# Mutating a minibinder against the cyclin-dependent kinases regulatory subunit

The target is the cyclin-dependent kinases regulatory subunit from Eumetazoa.

Target sequence: MGERGIYYSDKYYDDVYEYRHVHLPKELVSRVPKHRLMTEREWRALGIQQSVGWVHYMIHEPEPHVILFRRPRTDVPPTENVHSEPKSQHA

Starting binder sequence: SGIAKLVAKVQKKYLKLGRKAGRLIAQAGEDGKVPSEKAGRRIIKAFKKVVKFLKAVQSMPVSPAFRESMRPARAYYKHLLKVYKKALKEFLQ

Computed backbone of the complex, before any changes:
Amino acid sequence: MGERGIYYSDKYYDDVYEYRHVHLPKELVSRVPKHRLMTEREWRALGIQQSVGWVHYMIHEPEPHVILFRRPRTDVPPTENVHSEPKSQHA
Amino acid sequence: SGIAKLVAKVQKKYLKLGRKAGRLIAQAGEDGKVPSEKAGRRIIKAFKKVVKFLKAVQSMPVSPAFRESMRPARAYYKHLLKVYKKALKEFLQ
């Protein structure tokens, strides 16, 4: 439950990232680019308020009014880059 | 190719299941709560179907890149399933 009708999820996690999403009210959806990711300045201009470091990382096609954010996990110390997946990988 | 056809079918089914789950929570107000036991059970069933399907995709003969592209969806739908299971439990107490 948020101001301007923006709903902010709690955080959730996988091995690498922490995630959060927001649900935009219908009035704001037309302002969301359909085929590119938003910068921090752009999603703040929509009225989304959250700490620094969140990245709009993927367009959520099934529910276009849902904006998906992630950032590196802040609740565990990194032991090393557990997934060096797109870089050189010794597998 | 056979793999490209499989990927297209996976994407089509993912969108169908995800859109249904999304419509159900939109009808419920999209606030992590449920307006009735019936609505809660329908939401949970729809999200379980998406989660189960996305889990099955991990075992399909698709590229590792395609599997990784679905990781954010797995995280989202698993989280929402947990939220709405908790919401139904709270509604029934």

All structures and effects on binding described here are computed, not measured, and may be mistaken.

## Trial 1: Y76F

Q: Binder Y76, in helix 3, sits against target H21, H60, V66 and L68 and hydrogen-bonds to E63. What happens when phenylalanine removes its hydroxyl?

A: The mutation is predicted to diminish binding, so the starting design remains the parent, the best design so far. F76 keeps the packing and adds target Y12, but loses the hydrogen bond. Binder D31 also replaces E30 as the partner of target H23, so the cost cannot be assigned to the missing bond alone.

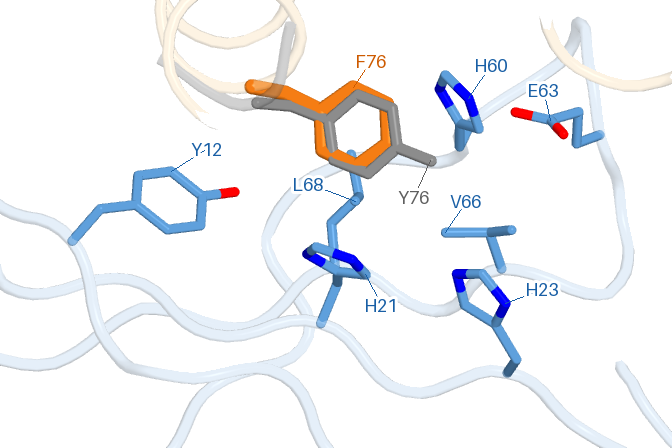
Y76F, with the old side chain in gray, the new one in orange, and target Y12, H21, H23, H60, E63, V66 and L68 in blue. Only one of the repeated predictions is pictured each time, with dashes for its possible hydrogen bonds; some don't hold up in repeat predictions, and the text doesn't count them.

## Trial 2: L15H

Q: In helix 1, binder L15 rests against target E61 and P62. How does histidine compare?

A: It is expected to reduce affinity, and leucine stays. H15 touches the same two residues, so the contacts do not explain the loss.

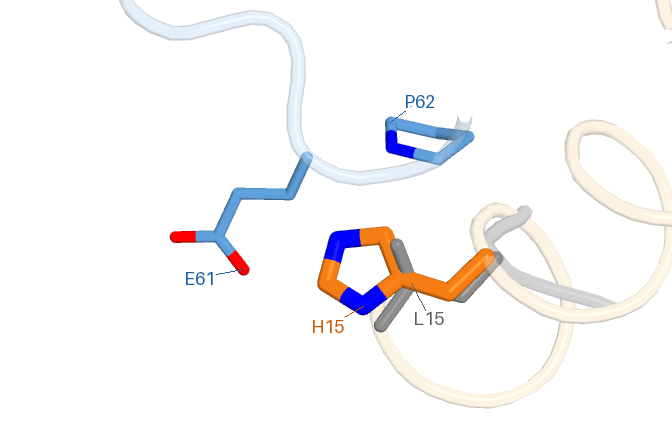
L15H beside target E61 and P62.

## Trial 3: G18S

Q: Binder G18, also in helix 1, only grazes target P62 and E63. What does the small side chain of serine do here?

A: Serine is predicted to diminish binding and is not kept. S18 makes contact with target P62, but may hold a polar hydroxyl against that nonpolar ring without a compensating hydrogen bond.

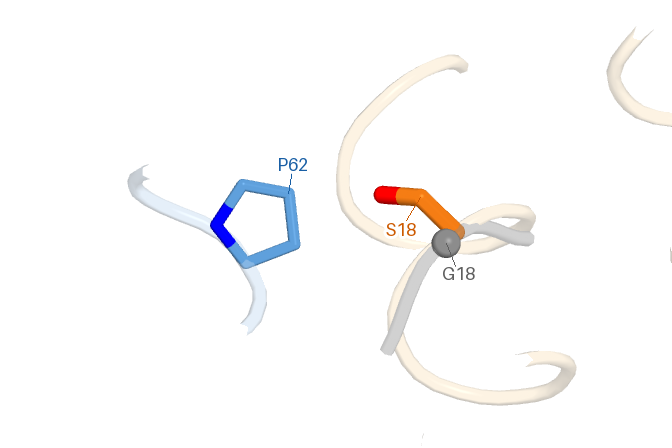
G18S next to target P62.

## Trial 4: E30L

Q: The binder's loop residue E30 lies against target H23 and H65 and hydrogen-bonds to both, close to the like charge of E63. What follows from an uncharged leucine?

A: The swap is expected to reduce affinity, so E30 remains. L30 only brushes target Y7, H23 and H65. Losing the histidine contacts probably outweighs any relief from charge repulsion.

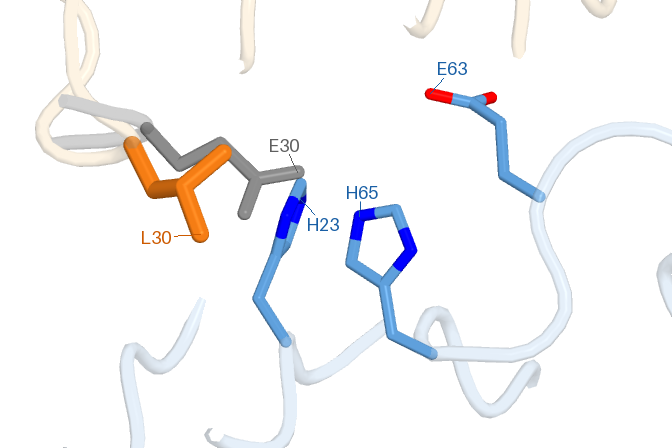
E30L with target H23, E63 and H65.

## Trial 5: G32P

Q: In the same binder loop, G32 makes faint contact with target Y7. How does proline fare?

A: It is predicted to diminish binding, and the parent stands. P32 has no stable target contact, binder E30 lets go of target H23, and binder Y14 leaves target P62. The loop may need a backbone shape that glycine allows and proline does not.

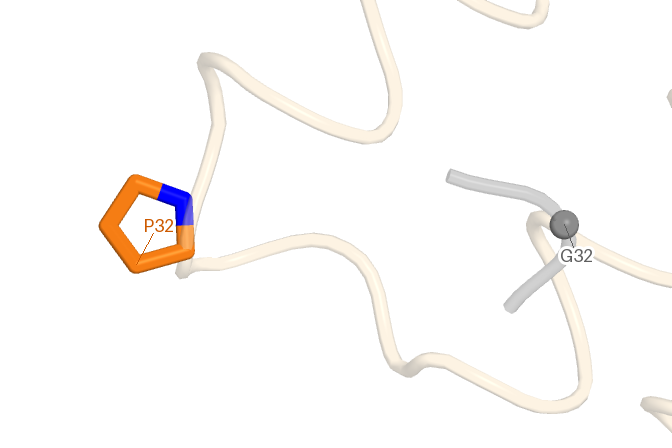
G32P, with the old binder overlaid on the new pose.

## Trial 6: A75I

Q: Binder A75, in helix 3, meets target Y12 and Y19. What is the effect of the bulkier isoleucine?

A: This mutation is expected to enhance affinity greatly, and the A75I design becomes the parent. I75 touches the same tyrosines. Its larger hydrocarbon side chain probably covers more of their rings, burying surface that a methyl group leaves exposed.

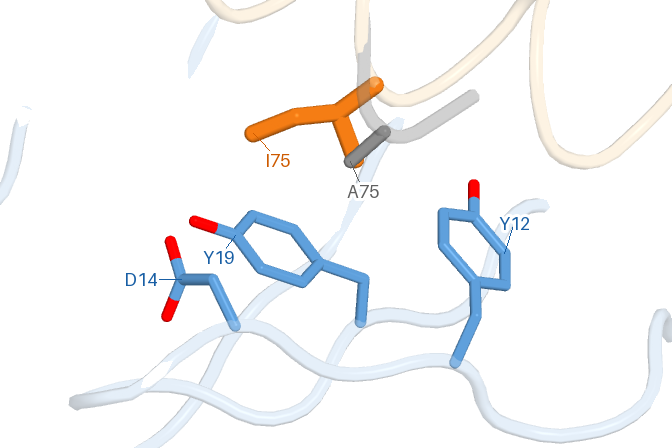
A75I among target Y12, D14 and Y19.

## Trial 7: Y76L

Q: Binder Y76 still contacts target H21, H60, V66 and L68 and hydrogen-bonds to E63. What if leucine takes its place?

A: Predicted binding is about the same, and the parent keeps tyrosine. L76 holds target H21, H60 and L68 while giving up V66 and the bond to E63. With I75 beside it, this position apparently needs neither an aromatic ring nor that bond.

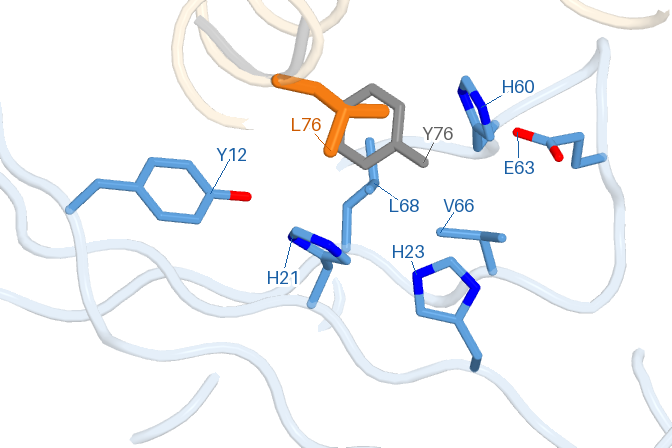
Y76L with target Y12, H21, H23, H60, E63, V66 and L68.

## Trial 8: Y76H

Q: How does a smaller, more polar ring, histidine, compare with binder Y76 at its site on target H21, H60, E63, V66 and L68?

A: Histidine is predicted to diminish binding sharply and is dropped. H76 hydrogen-bonds to target Y12 but keeps only H21 and L68 of the old partners, and binder E30 loses target H65. A polar ring is probably a poor cover for this partly hydrophobic patch.

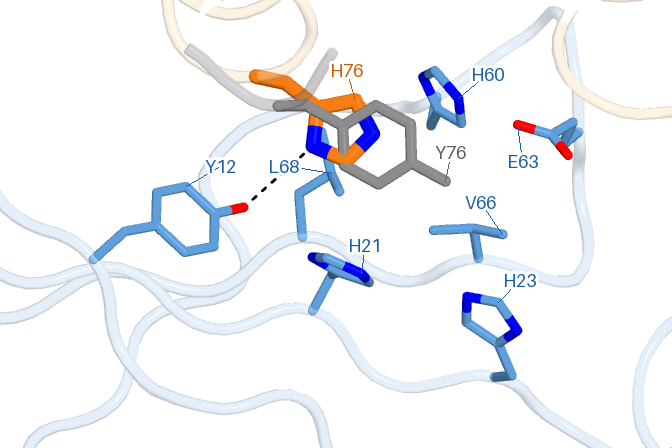
Y76H amid target Y12, H21, H23, H60, E63, V66 and L68.

## Trial 9: L15Y

Q: Back in helix 1, binder L15 lies on target E61 and P62. What does tyrosine do there?

A: On this parent it is expected to reduce affinity greatly, so leucine is retained. Y15 has the same partners, leaving the size of the loss unexplained.

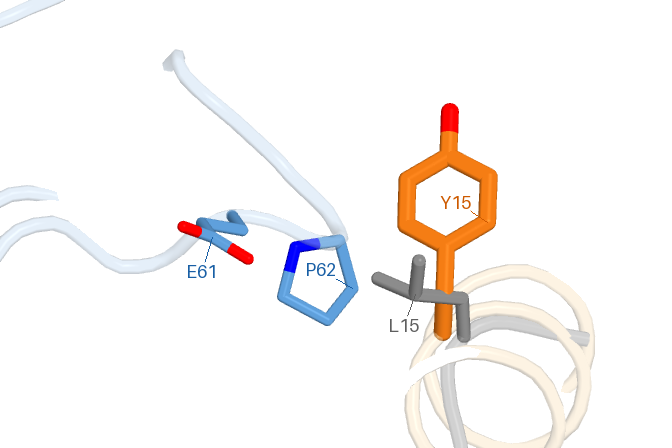
L15Y against target E61 and P62.

## Trial 10: Y76I

Q: Binder Y76 spans target H21, H60, V66 and L68 and reaches E63 with its hydroxyl. What comes of isoleucine here?

A: The mutation is predicted to diminish binding severely, and Y76 stays. The modelled complex is too uncertain for its contacts to be read. Since leucine is tolerated, shape is a plausible cause: isoleucine branches right next to the backbone and may fit this site poorly.

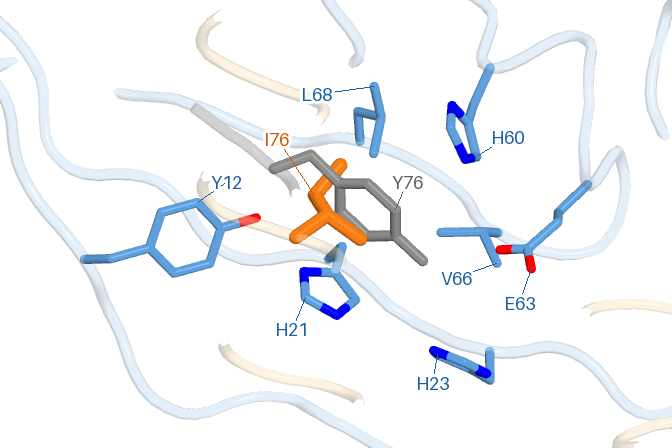
Y76I shown with target Y12, H21, H23, H60, E63, V66 and L68.

## Trial 11: L80I

Q: Further along helix 3, binder L80 just reaches target H21. Does changing it to isoleucine matter?

A: Affinity is expected to stay about level, and the parent is unchanged. I80 also only skims target H21, perhaps too lightly for its branching to count.

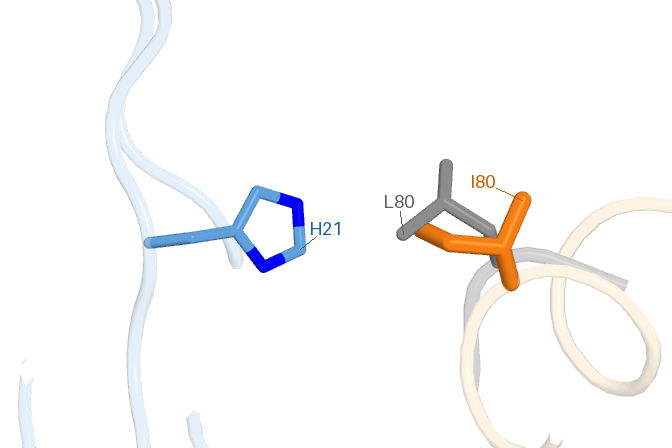
L80I near target H21.

## Trial 12: D31P

Q: Binder D31, in the loop, leans on target Y7. What happens with proline at this position?

A: Proline is predicted to boost binding, and D31P joins A75I in the parent. P31 sits against both target Y7 and H23. Binder E30 loses its hold on target H65 but also moves clear of the negative E63. Ring packing, a stiffer loop and less repulsion could each contribute.

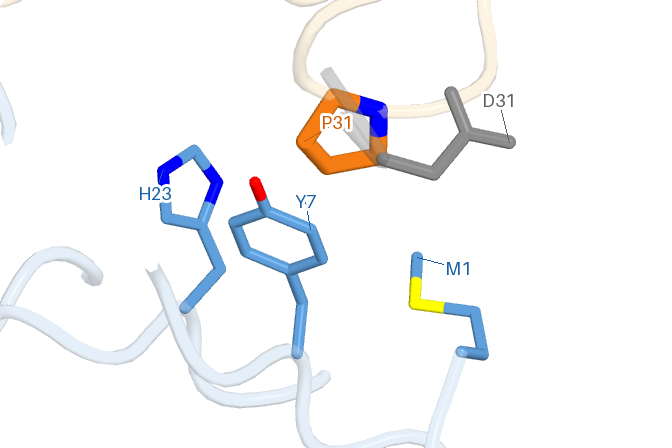
D31P with target M1, Y7 and H23.

## Trial 13: H79F

Q: In helix 3, binder H79 contacts target Y12. How does the nonpolar ring of phenylalanine compare?

A: Little change in affinity is expected, so histidine remains. F79 touches target D10, Y12, H21 and S88, and binder I75 picks up target D14. A wider set of contacts need not mean stronger predicted binding.

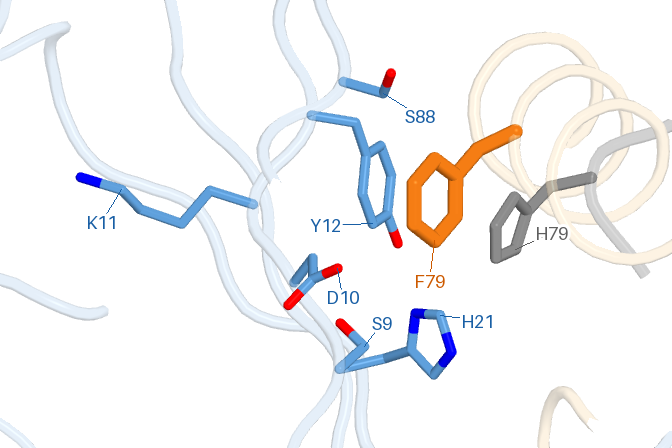
H79F among target S9, D10, K11, Y12, H21 and S88.

## Trial 14: P72L

Q: Binder P72, in helix 3, rests on target Y57 and M58. What results from replacing it with leucine?

A: The mutation is expected to enhance affinity and is carried forward with A75I and D31P. L72 keeps both partners, while binder Q11 gains a hydrogen bond to target E61. Leucine may fill this hydrophobic spot more fully, and it supplies the backbone NH that proline lacks, which could steady the helix.

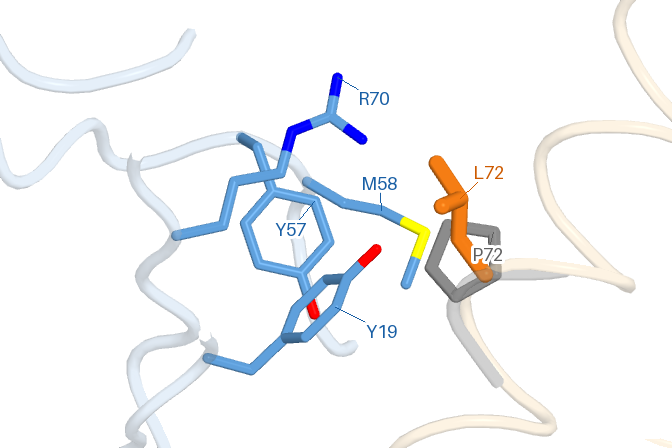
P72L with target Y19, Y57, M58 and R70.

## Trial 15: L15Y

Q: Binder L15 still touches target E61 and P62, but the parent now includes P31 and L72. How does tyrosine fare in this setting?

A: Binding is predicted to be roughly unchanged, and leucine stays. Y15 again meets the same two residues, so its contacts do not explain the contrast with trial 9. The intervening mutations may alter how helix 1 sits, making the ring easier to accommodate.

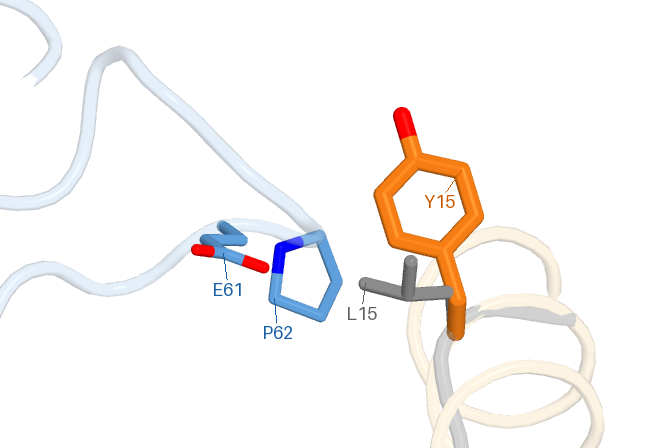
L15Y alongside target E61 and P62.

## Trial 16: R19L

Q: Binder R19, in helix 1, lies against target P62. What if leucine replaces this long, charged side chain?

A: No clear shift in affinity is predicted, and the parent keeps arginine. L19 scarcely reaches target P62, which suggests that this particular contact contributes little.

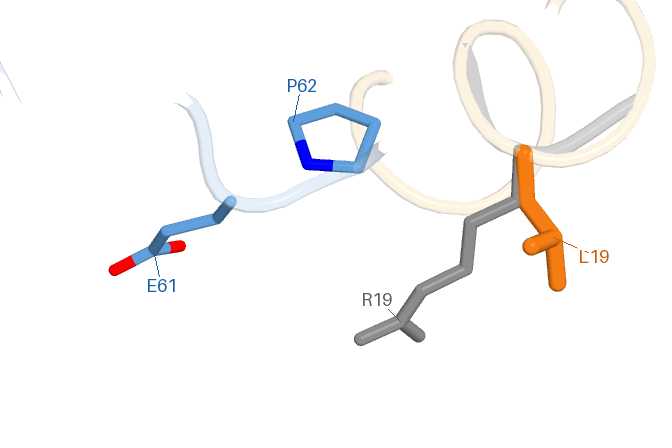
R19L near target E61 and P62.

## Trial 17: H79F

Q: With L72 now in the same helix, binder H79 still rests on target Y12. What does phenylalanine do on this parent?

A: It is again expected to leave affinity about the same and is not adopted. F79 contacts target D10, Y12 and H21. Either ring may cover the tyrosine adequately, with the extra contacts adding little.

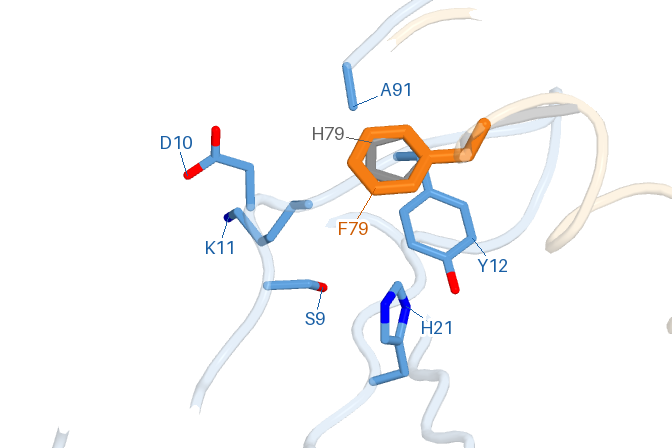
H79F with target S9, D10, K11, Y12, H21 and A91.

## Trial 18: G22K

Q: Binder G22, in helix 1, has only a glancing contact with target E63. What is the effect of a positively charged lysine?

A: Lysine is predicted to diminish binding, so glycine stays. K22 presses against target E63 without forming a salt bridge. Its bulk may crowd a place where the helix passes close to the target loop.

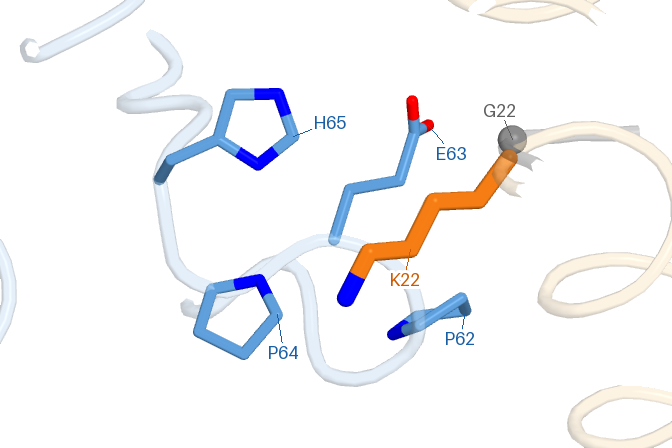
G22K beside target P62, E63, P64 and H65.

## Trial 19: Y14F

Q: Binder Y14, in helix 1, sits on target P62. What changes when it becomes phenylalanine?

A: Expected affinity is about equal, and tyrosine is retained. F14 keeps the contact, and binder Y77 gains a hydrogen bond to target H60. The hydroxyl at position 14 appears dispensable.

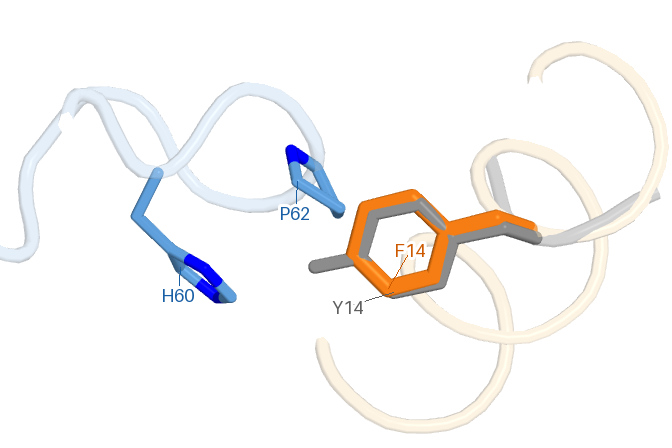
Y14F with target H60 and P62.

## The final design

The best design of the series carries D31P, P72L and A75I, which together are expected to enhance affinity greatly over the start.

Final binder sequence: SGIAKLVAKVQKKYLKLGRKAGRLIAQAGEPGKVPSEKAGRRIIKAFKKVVKFLKAVQSMPVSPAFRESMRLARIYYKHLLKVYKKALKEFLQ

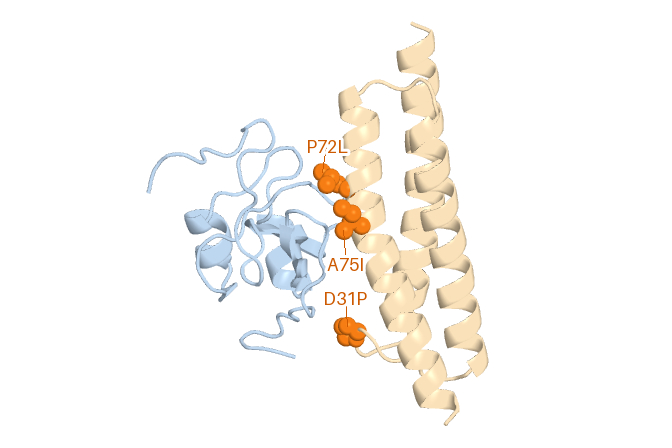
The whole final complex, with the target in pale blue, the binder in pale orange and the side chains that differ from the start as orange spheres.

## What this target wants from a binder

The predictions favor well-fitted hydrophobic side chains along binder helix 3. Isoleucine at 75, against target Y12 and Y19, gives the largest predicted gain, and leucine at 72 suits target Y57 and M58. Binder position 76, facing target H21, H60, V66 and L68, is selective: tyrosine or leucine serves, whereas phenylalanine is disfavored in the starting design, and histidine and isoleucine strongly so beside I75. Binder Y77 adds contact with target H60, and position 79 accepts histidine or phenylalanine against target Y12.

In the binder loop, the predictions favor proline at 31, against target Y7 and H23. They argue against proline at binder position 32 and leucine at 30, at least in the starting loop.

Binder helix 1 meets target E61 and P62 through a hydrogen bond from Q11, an aromatic ring at 14 and leucine at 15, while R19 seems less important. Here the predictions favor keeping glycine over serine at 18 and over lysine at 22. At 15 they favor avoiding histidine, and also tyrosine, which is either costly or neutral depending on the rest of the binder.